The target is the molybdopterin synthase sulfur carrier subunit from Gordonia.

Target sequence: MAERTVTVTYFAALADRTGCRREELAVADLTVGGLRAAVLERHGRDVGELARLSLVLTGDDLVNDDAASIDSIVDLLPPFAGG

Starting nanobody, numbered sequentially along the chain: QVQLQESGGGLVQAGGSLRLSCAASGNKISRFSMGWYRQAPGKERELVASINPLEDTNYADSVKGRFTISRDNAKNTVYLQMNSLKPEDTAVYYCAAVDVLYIYRSNPSEDHYDYWGQGTQVTVSS

Modelled complex:
């Protein structure tokens, strides 16, 4: 079973709730959905639900669709005030 | 780095309409908060409208209900639709942009736009 590694940087509430600024996660797929599933598995439901609401910055692209492709280095940007 | 180029300015009679375009190159605007500013002779530059990556918008009171900001991320372009124009709207209009990560990494002041266009003249005659 082939797994891929993504380096995730957490911002704002995600950094607070994970207790982690940056980590490497094994993902089944290099997609937004694969990343969100890995975050849920690693950090539990509270963090996983916030990650599902979060935008994913991959290179120069800001993506939100679970099917969207990601690079091996991403930023997770949770909703900011008013968002 | 992103470069911004405005177009669509010109001379229009009061009550008329214009649509400004701001074409971006060098980076995708989907990750940027975008704004339109204007500056009339002898006045300070003022924010007219802004739109963030989530498409939340803000407008100056003086243009609310008459102007509409929008973005087309596929065309890498931001627009300002200006209706019911008044002579007081006469100014040079500038497009501006700031990276979304700047918002998360810093606590910016009110005019934290890093990239600016050259401006396009709008003149509204009575």
């Amino acid at each position: 079973m082939a797994e891929r590694t993504v380096t995730v940087t957490y911002f704002a509430a995600l950094a607070d709730r994970t207790g982690c600024r940056r980590e490497e996660l094994a993902v089944a797929d290099l997609t937004v959905g694969g990343l969100r599933a890995a975050v849920l598995e690693r950090h539990g439901r509270d963090v996983g639900e916030l990650a599902r609401l979060s935008l994913v910055l991959t290179g120069d692209d800001l993506v939100n669709d679970d099917a969207a492709s990601i690079d091996s280095i991403v930023d997770l940007l949770p909703p900011f005030a008013g968002g | 780095q992103v470069q911004l180029q405005e177009s669509g300015g010109g001379l229009v009679q009061a009550g008329g309409s214009l649509r400004l375009s701001c074409a971006a190159s060098g980076n995708k605007i989907s990750r940027f908060s975008m704004g339109w500013y204007r500056q009339a002779p002898g006045k300070e530059r003022e924010l007219v409208a802004s739109i963030n990556p989530l498409e939340d918008t803000n407008y100056a009171d003086s243009v609310k209900g008459r102007f509409t900001i929008s973005r087309d991320n596929a065309k890498n372009t931001v627009y300002l639709q200006m209706n019911s124009l008044k002579p007081e709207d006469t100014a040079v209009y500038y497009c501006a942009a700031v990276d979304v990560l700047y918002i998360y990494r810093s606590n910016p002041s009110e005019d934290h736009y890093d990239y600016w266009g050259q401006g396009t003249q709008v003149t509204v005659s009575s």

None of these binders has been made or tested; all structures and binding effects are predictions.

## Design 1: Two arginines

What happens with R31->N in the nanobody's CDR1 loop and R105->N in CDR3? The starting design has no reliable pose, so neither arginine has known contacts. Computed binding goes down. The variant's placement is also uncertain, leaving the drop unexplained.

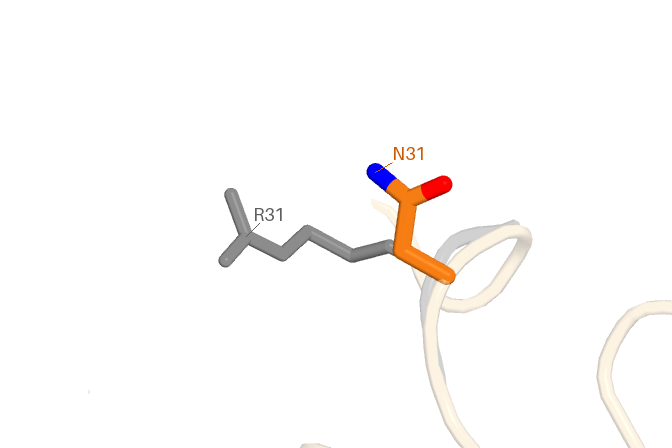
R31->N with the old binder overlaid on the new pose and no target residue in range; close-ups show old side chains gray, new ones orange and target residues blue. These views use one predicted model apiece and draw its polar contacts as dashes; the text goes by what most predictions agree on, which may be fewer bonds.

## Design 2: Proline and leucine

How does the starting nanobody take P53->R in CDR2 with L101->I in CDR3? It becomes a poorer predicted binder. One swap adds charge and the other moves a branch toward the backbone, but without a dependable pose neither can be blamed.

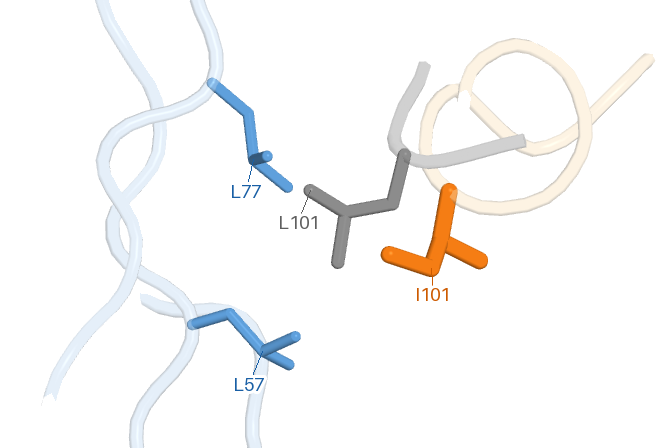
L101->I near target L57 and L77, with the old binder overlaid on the new pose.

## Design 3: Within CDR1

What about K28->H and S30->G, again at positions with no established contacts? The pair is predicted to be harmful. It removes a positive charge and loosens the backbone, though the pose is too uncertain to say whether either matters.

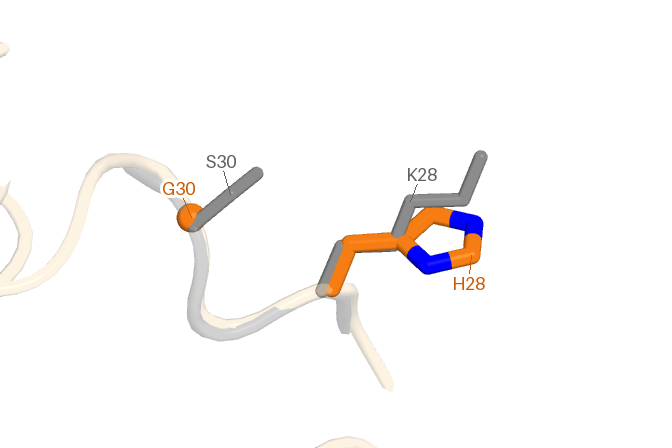
K28->H and S30->G, with the old binder overlaid on the new pose and no target residue in range.

## Design 4: Shifting polarity

Does it matter where CDR3 is polar? V100->T adds a hydroxyl, while R105->I trades charge for hydrocarbon. The result is expected to be a weaker binder, and there is still no trustworthy interface to explain why.

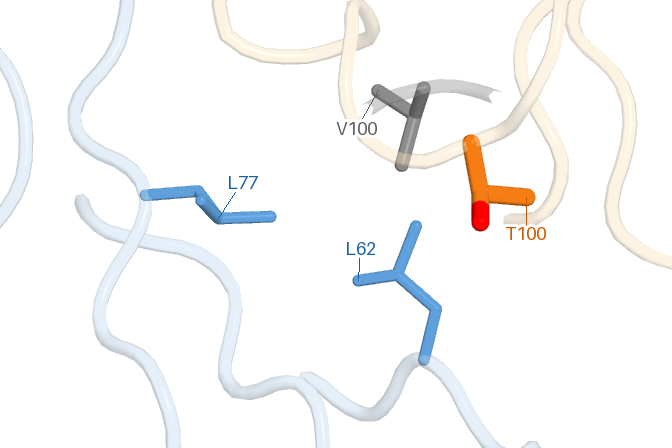
V100->T beside target L62 and L77.

## Design 5: Lowering the charge

How does a more negative nanobody fare, with R31->S and Y104->E? Predicted binding goes down. An arginine and an aromatic ring are both gone, but the unresolved pose cannot separate their effects.

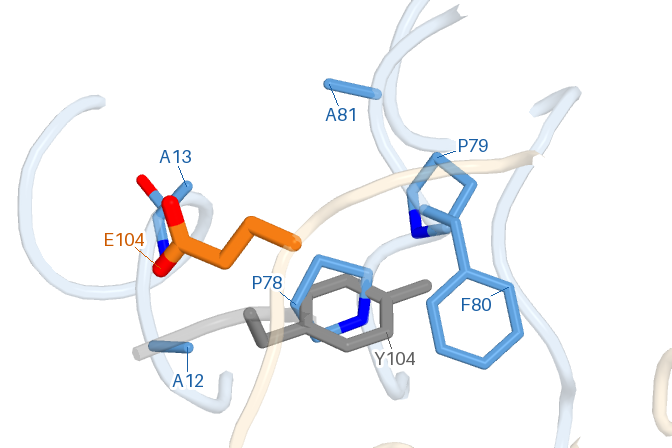
Y104->E near target A12, P78 and F80, with the old binder overlaid on the new pose.

## Design 6: Two methionines

What do flexible, nonpolar side chains do at R31->M and P53->M? They make a poorer predicted binder than the start. Neither version settles convincingly on the target, so the cause is unknown.

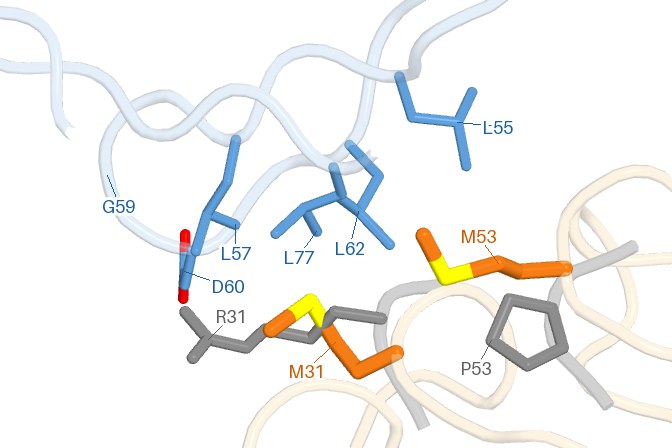
R31->M and P53->M near target L55, L57, L62 and L77.

## Design 7: Moving a ring

What if CDR3 gains a ring through L101->F and gives one up through Y104->M? The exchange is predicted to be harmful. Both positions stay largely hydrophobic, and no reliable contacts emerge to account for the difference.

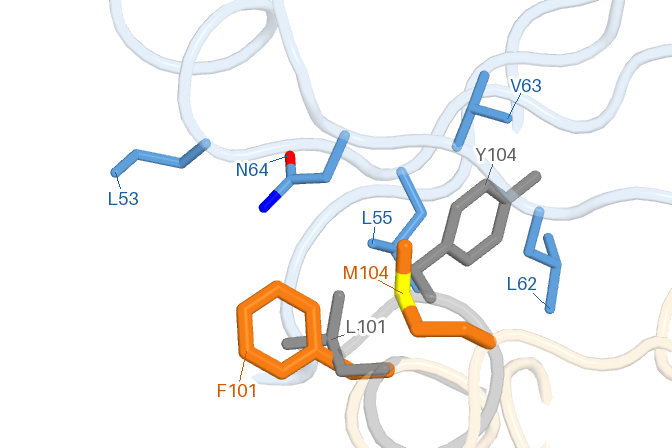
Y104->M and L101->F near target L53, L55 and L62, with the old binder overlaid on the new pose.

## Design 8: Small polar residues

Do S30->N and R105->S change anything? Computed binding stays about the same, and the placement remains uncertain. The starting sequence is still the working design.

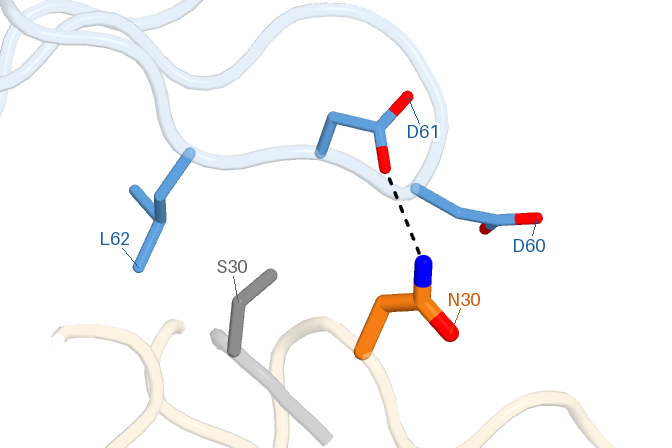
S30->N near target D60, D61 and L62.

## Design 9: Phenylalanine and glycine

What follows from L54->F in CDR2 and N107->G in CDR3, neither with known contacts so far? This is a far better predicted binder, and it becomes the working design.

A credible pose now appears, with binder F54 resting against target L55, P78 and P79. A flat ring suits such a leucine and proline surface and may anchor the complex. Binder G107 makes no lasting contact but could help its loop bend, so the credit stays with the pair.

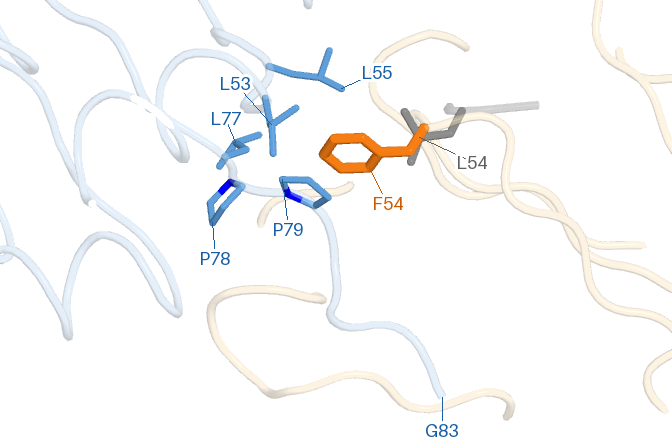
L54->F beside target L55, P78 and P79.

## Design 10: Aliphatic side chains

How do F54->I and Y104->L compare with the rings they replace? Binder F54 touches target L55, P78 and P79. Binder Y104 lies against target F11, A12, L77, P78 and F80, and hydrogen-bonds to the P78 backbone.

Computed binding goes down sharply, and the pose is no longer reliable. Hydrophobicity alone seems insufficient: both replacements are smaller, and leucine's side chain cannot hydrogen-bond.

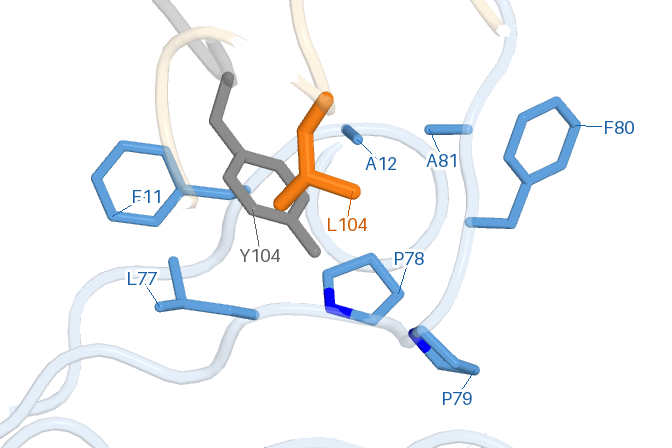
Y104->L among target F11, A12, L77, P78 and F80.

## Design 11: Hydroxyl and amine

What about F54->Y and Y104->K, at the same two positions flanking target P78? This is expected to be a much weaker binder, with no dependable pose. Lysine probably suits the nonpolar patch badly, and that alone could mask whether position 54 accepts a hydroxyl.

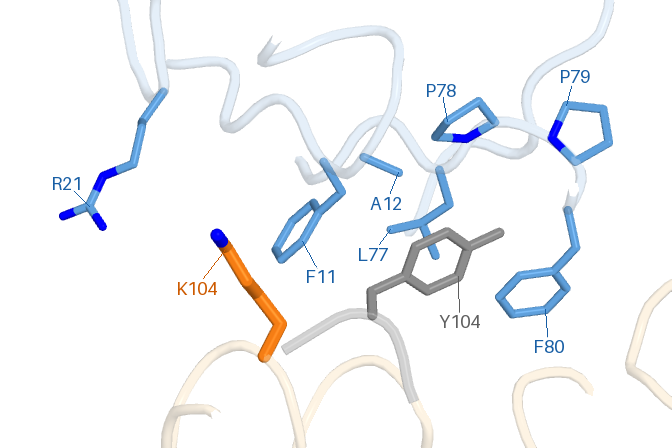
Y104->K near target F11, L77, P78 and F80, with the variant overlaid on the earlier pose.

## Design 12: An extra carbon

What comes of V100->I, where valine touches target L77, together with E110->G, where glutamate has no regular partner? The pair is predicted to be harmless, with no real gain, and is not kept.

Isoleucine still meets target L77, suggesting room for either residue, while G110 stays unengaged. Elsewhere, binder K28 reaches target D61 and binder R31 leaves target L62.

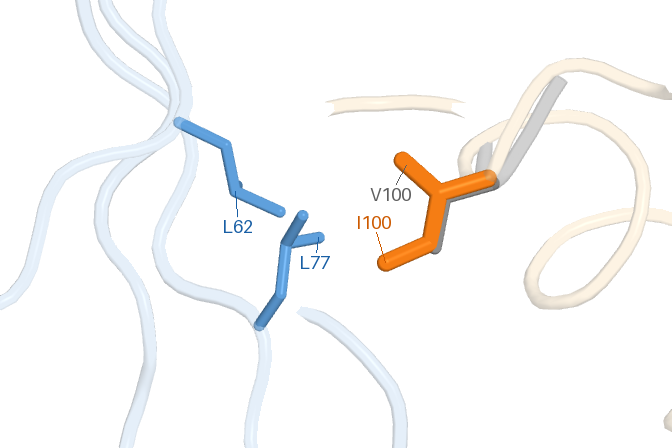
V100->I beside target L62 and L77.

## Design 13: One larger, one smaller

How does S30->Y combine with L101->A? Binder S30 only grazes target L62, whereas binder L101 nestles against target F11, L57 and L77. The result is a far poorer predicted binder, and its placement becomes uncertain. Alanine likely leaves a gap in that hydrophobic cluster, though the bulky tyrosine could also interfere.

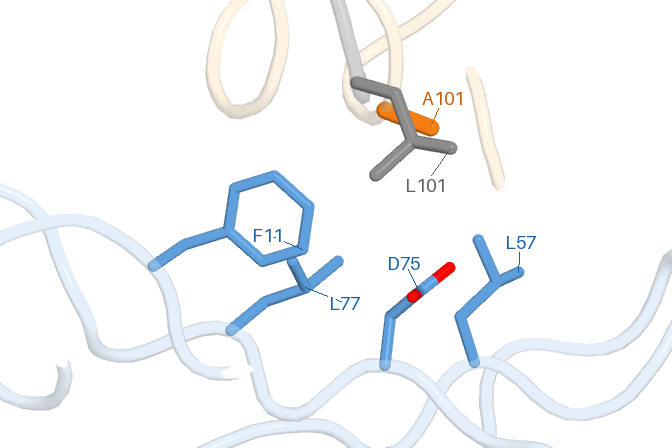
L101->A near target F11, L57 and L77, with the variant overlaid on the earlier pose.

## Design 14: Arginine and valine

And S30->R with M34->V? The serine skims target L62, and the methionine makes no sustained target contact. Computed binding goes up, and both swaps enter the working design.

Binder R30 now lies against target L62, plausibly using the hydrocarbon stretch of its long side chain. V34 remains off the interface, although an indirect effect on the loop is possible.

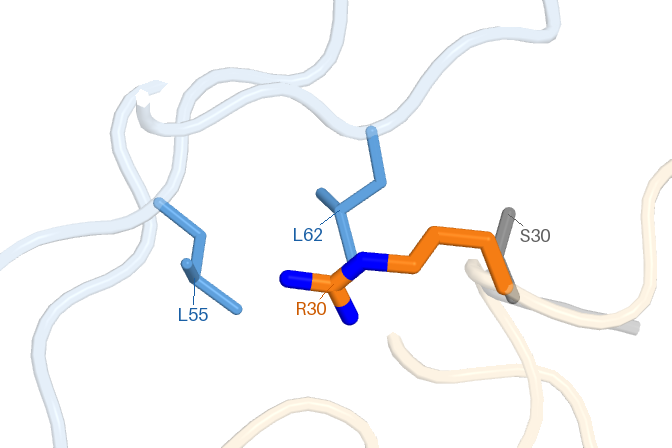
S30->R beside target L55 and L62.

## Design 15: Adjacent tyrosines

What do R105->Y and S106->Y do at two positions that lack consistent target contacts? Predicted binding is essentially unchanged, so the working design stays as it is. Binder Y105 reaches target F11, while Y106 finds no partner. An added contact need not bring a net gain.

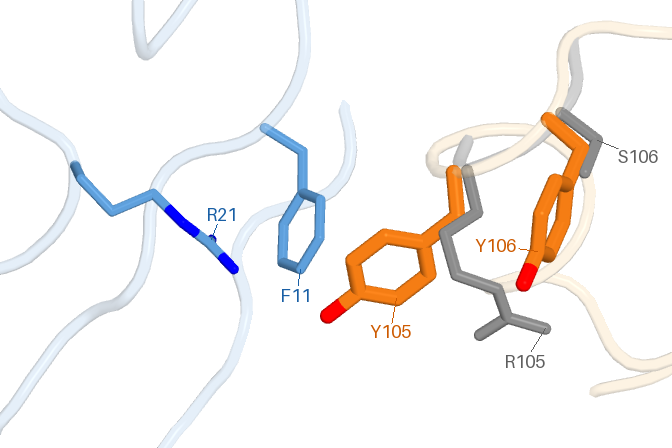
R105->Y and S106->Y near target F11 and R21.

## Design 16: Relocating a tyrosine

What if R105->Y comes with Y102->S instead? Neither old residue holds on to the target. This pair is predicted to be helpful and is carried forward.

Binder Y105 again meets target F11, a natural aromatic pairing, and S102 makes no stable contact. Target F80 gains binder F54 as a neighbour and loses binder P108. Since R105->Y gave no net gain in design 15, its partner swap seems to matter: S102 may let the loop settle, or Y106 may have cancelled a benefit.

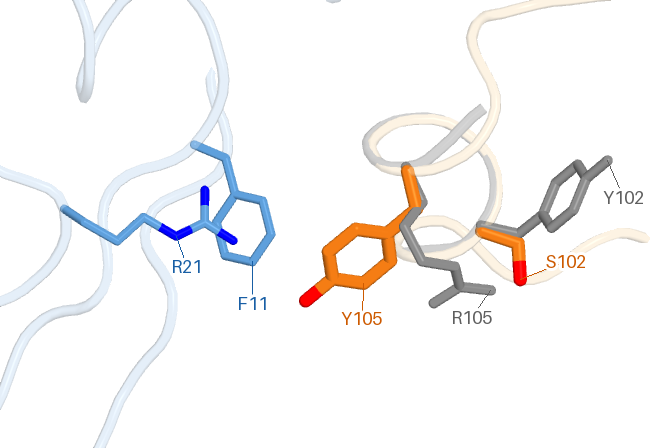
R105->Y and Y102->S, with target F11 and R21.

## Design 17: Further along CDR3

How do S106->Y and P108->G play out, given that neither residue now has a lasting target contact? Computed binding goes down steeply.

The new residues stay unengaged too. Binder E110 picks up target F80, but binder R31 loses target L57, V100 loses target L77, and L101 loses target F11. Trading rigid proline for glycine may unsettle the loop, although the tyrosine could share the blame.

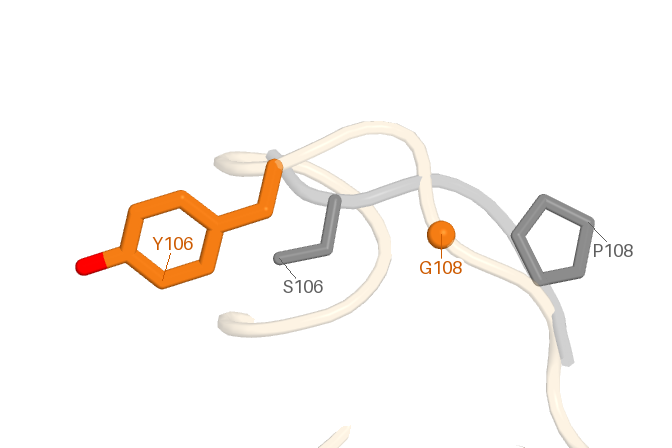
S106->Y and P108->G, with no target residue in range.

## Design 18: Valine and glutamate

What happens with F54->V and Y104->E? Binder F54 covers target L55, P78, P79 and F80, while Y104 retains its broad contact from target F11 to F80 and its backbone hydrogen bond. The variant is expected to be a far weaker binder and has no reliable pose. Valine probably cannot span the surface, and glutamate would put a charge against nonpolar residues.

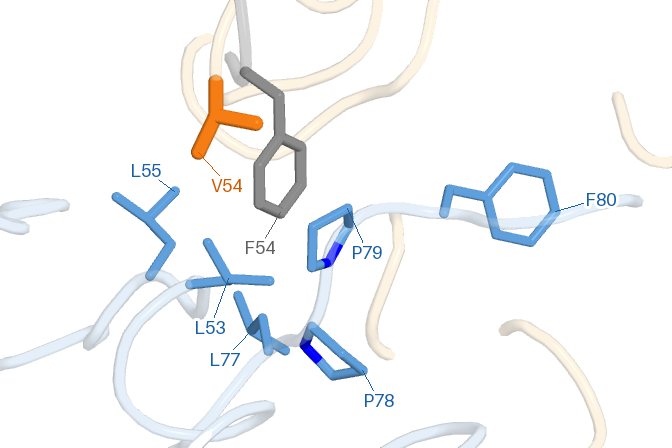
F54->V near target L55, P78, P79 and F80.

## What this target wants

The best overall is design 16, a far better predicted binder than the start, with a confidently modelled interface. It carries S30->R, M34->V, L54->F, Y102->S, R105->Y and N107->G.

Final sequence: QVQLQESGGGLVQAGGSLRLSCAASGNKIRRFSVGWYRQAPGKERELVASINPFEDTNYADSVKGRFTISRDNAKNTVYLQMNSLKPEDTAVYYCAAVDVLSIYYSGPSEDHYDYWGQGTQVTVSS

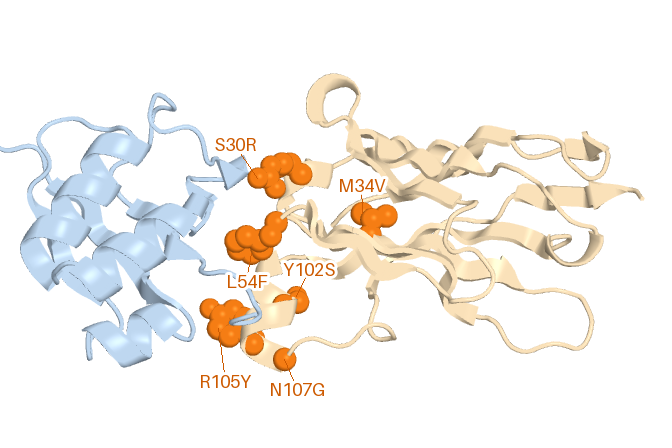
The final complex, with the target pale blue, the binder pale orange and side chains changed from the start as orange spheres.

The predictions favor covering the target's hydrophobic strands and its P78 to F80 loop. Binder F54 and Y104 provide broad rings on either side of target P78, with Y104 also bonding to its backbone. Binder L101 fills the space by target F11, L57 and L77, and valine or isoleucine at 100 meets L77. Binder Y105 adds a ring at target F11, while N52 and I103 border target F80.

Around target L62, the modelled interface uses binder P53 and the long side chains of R30 and R31. Binder K28 forms a salt bridge with target D61.

The predictions argue against replacing both rings, shrinking L101 or loosening CDR3 at P108. Every swap came in a pair, so these preferences are best supported as combinations.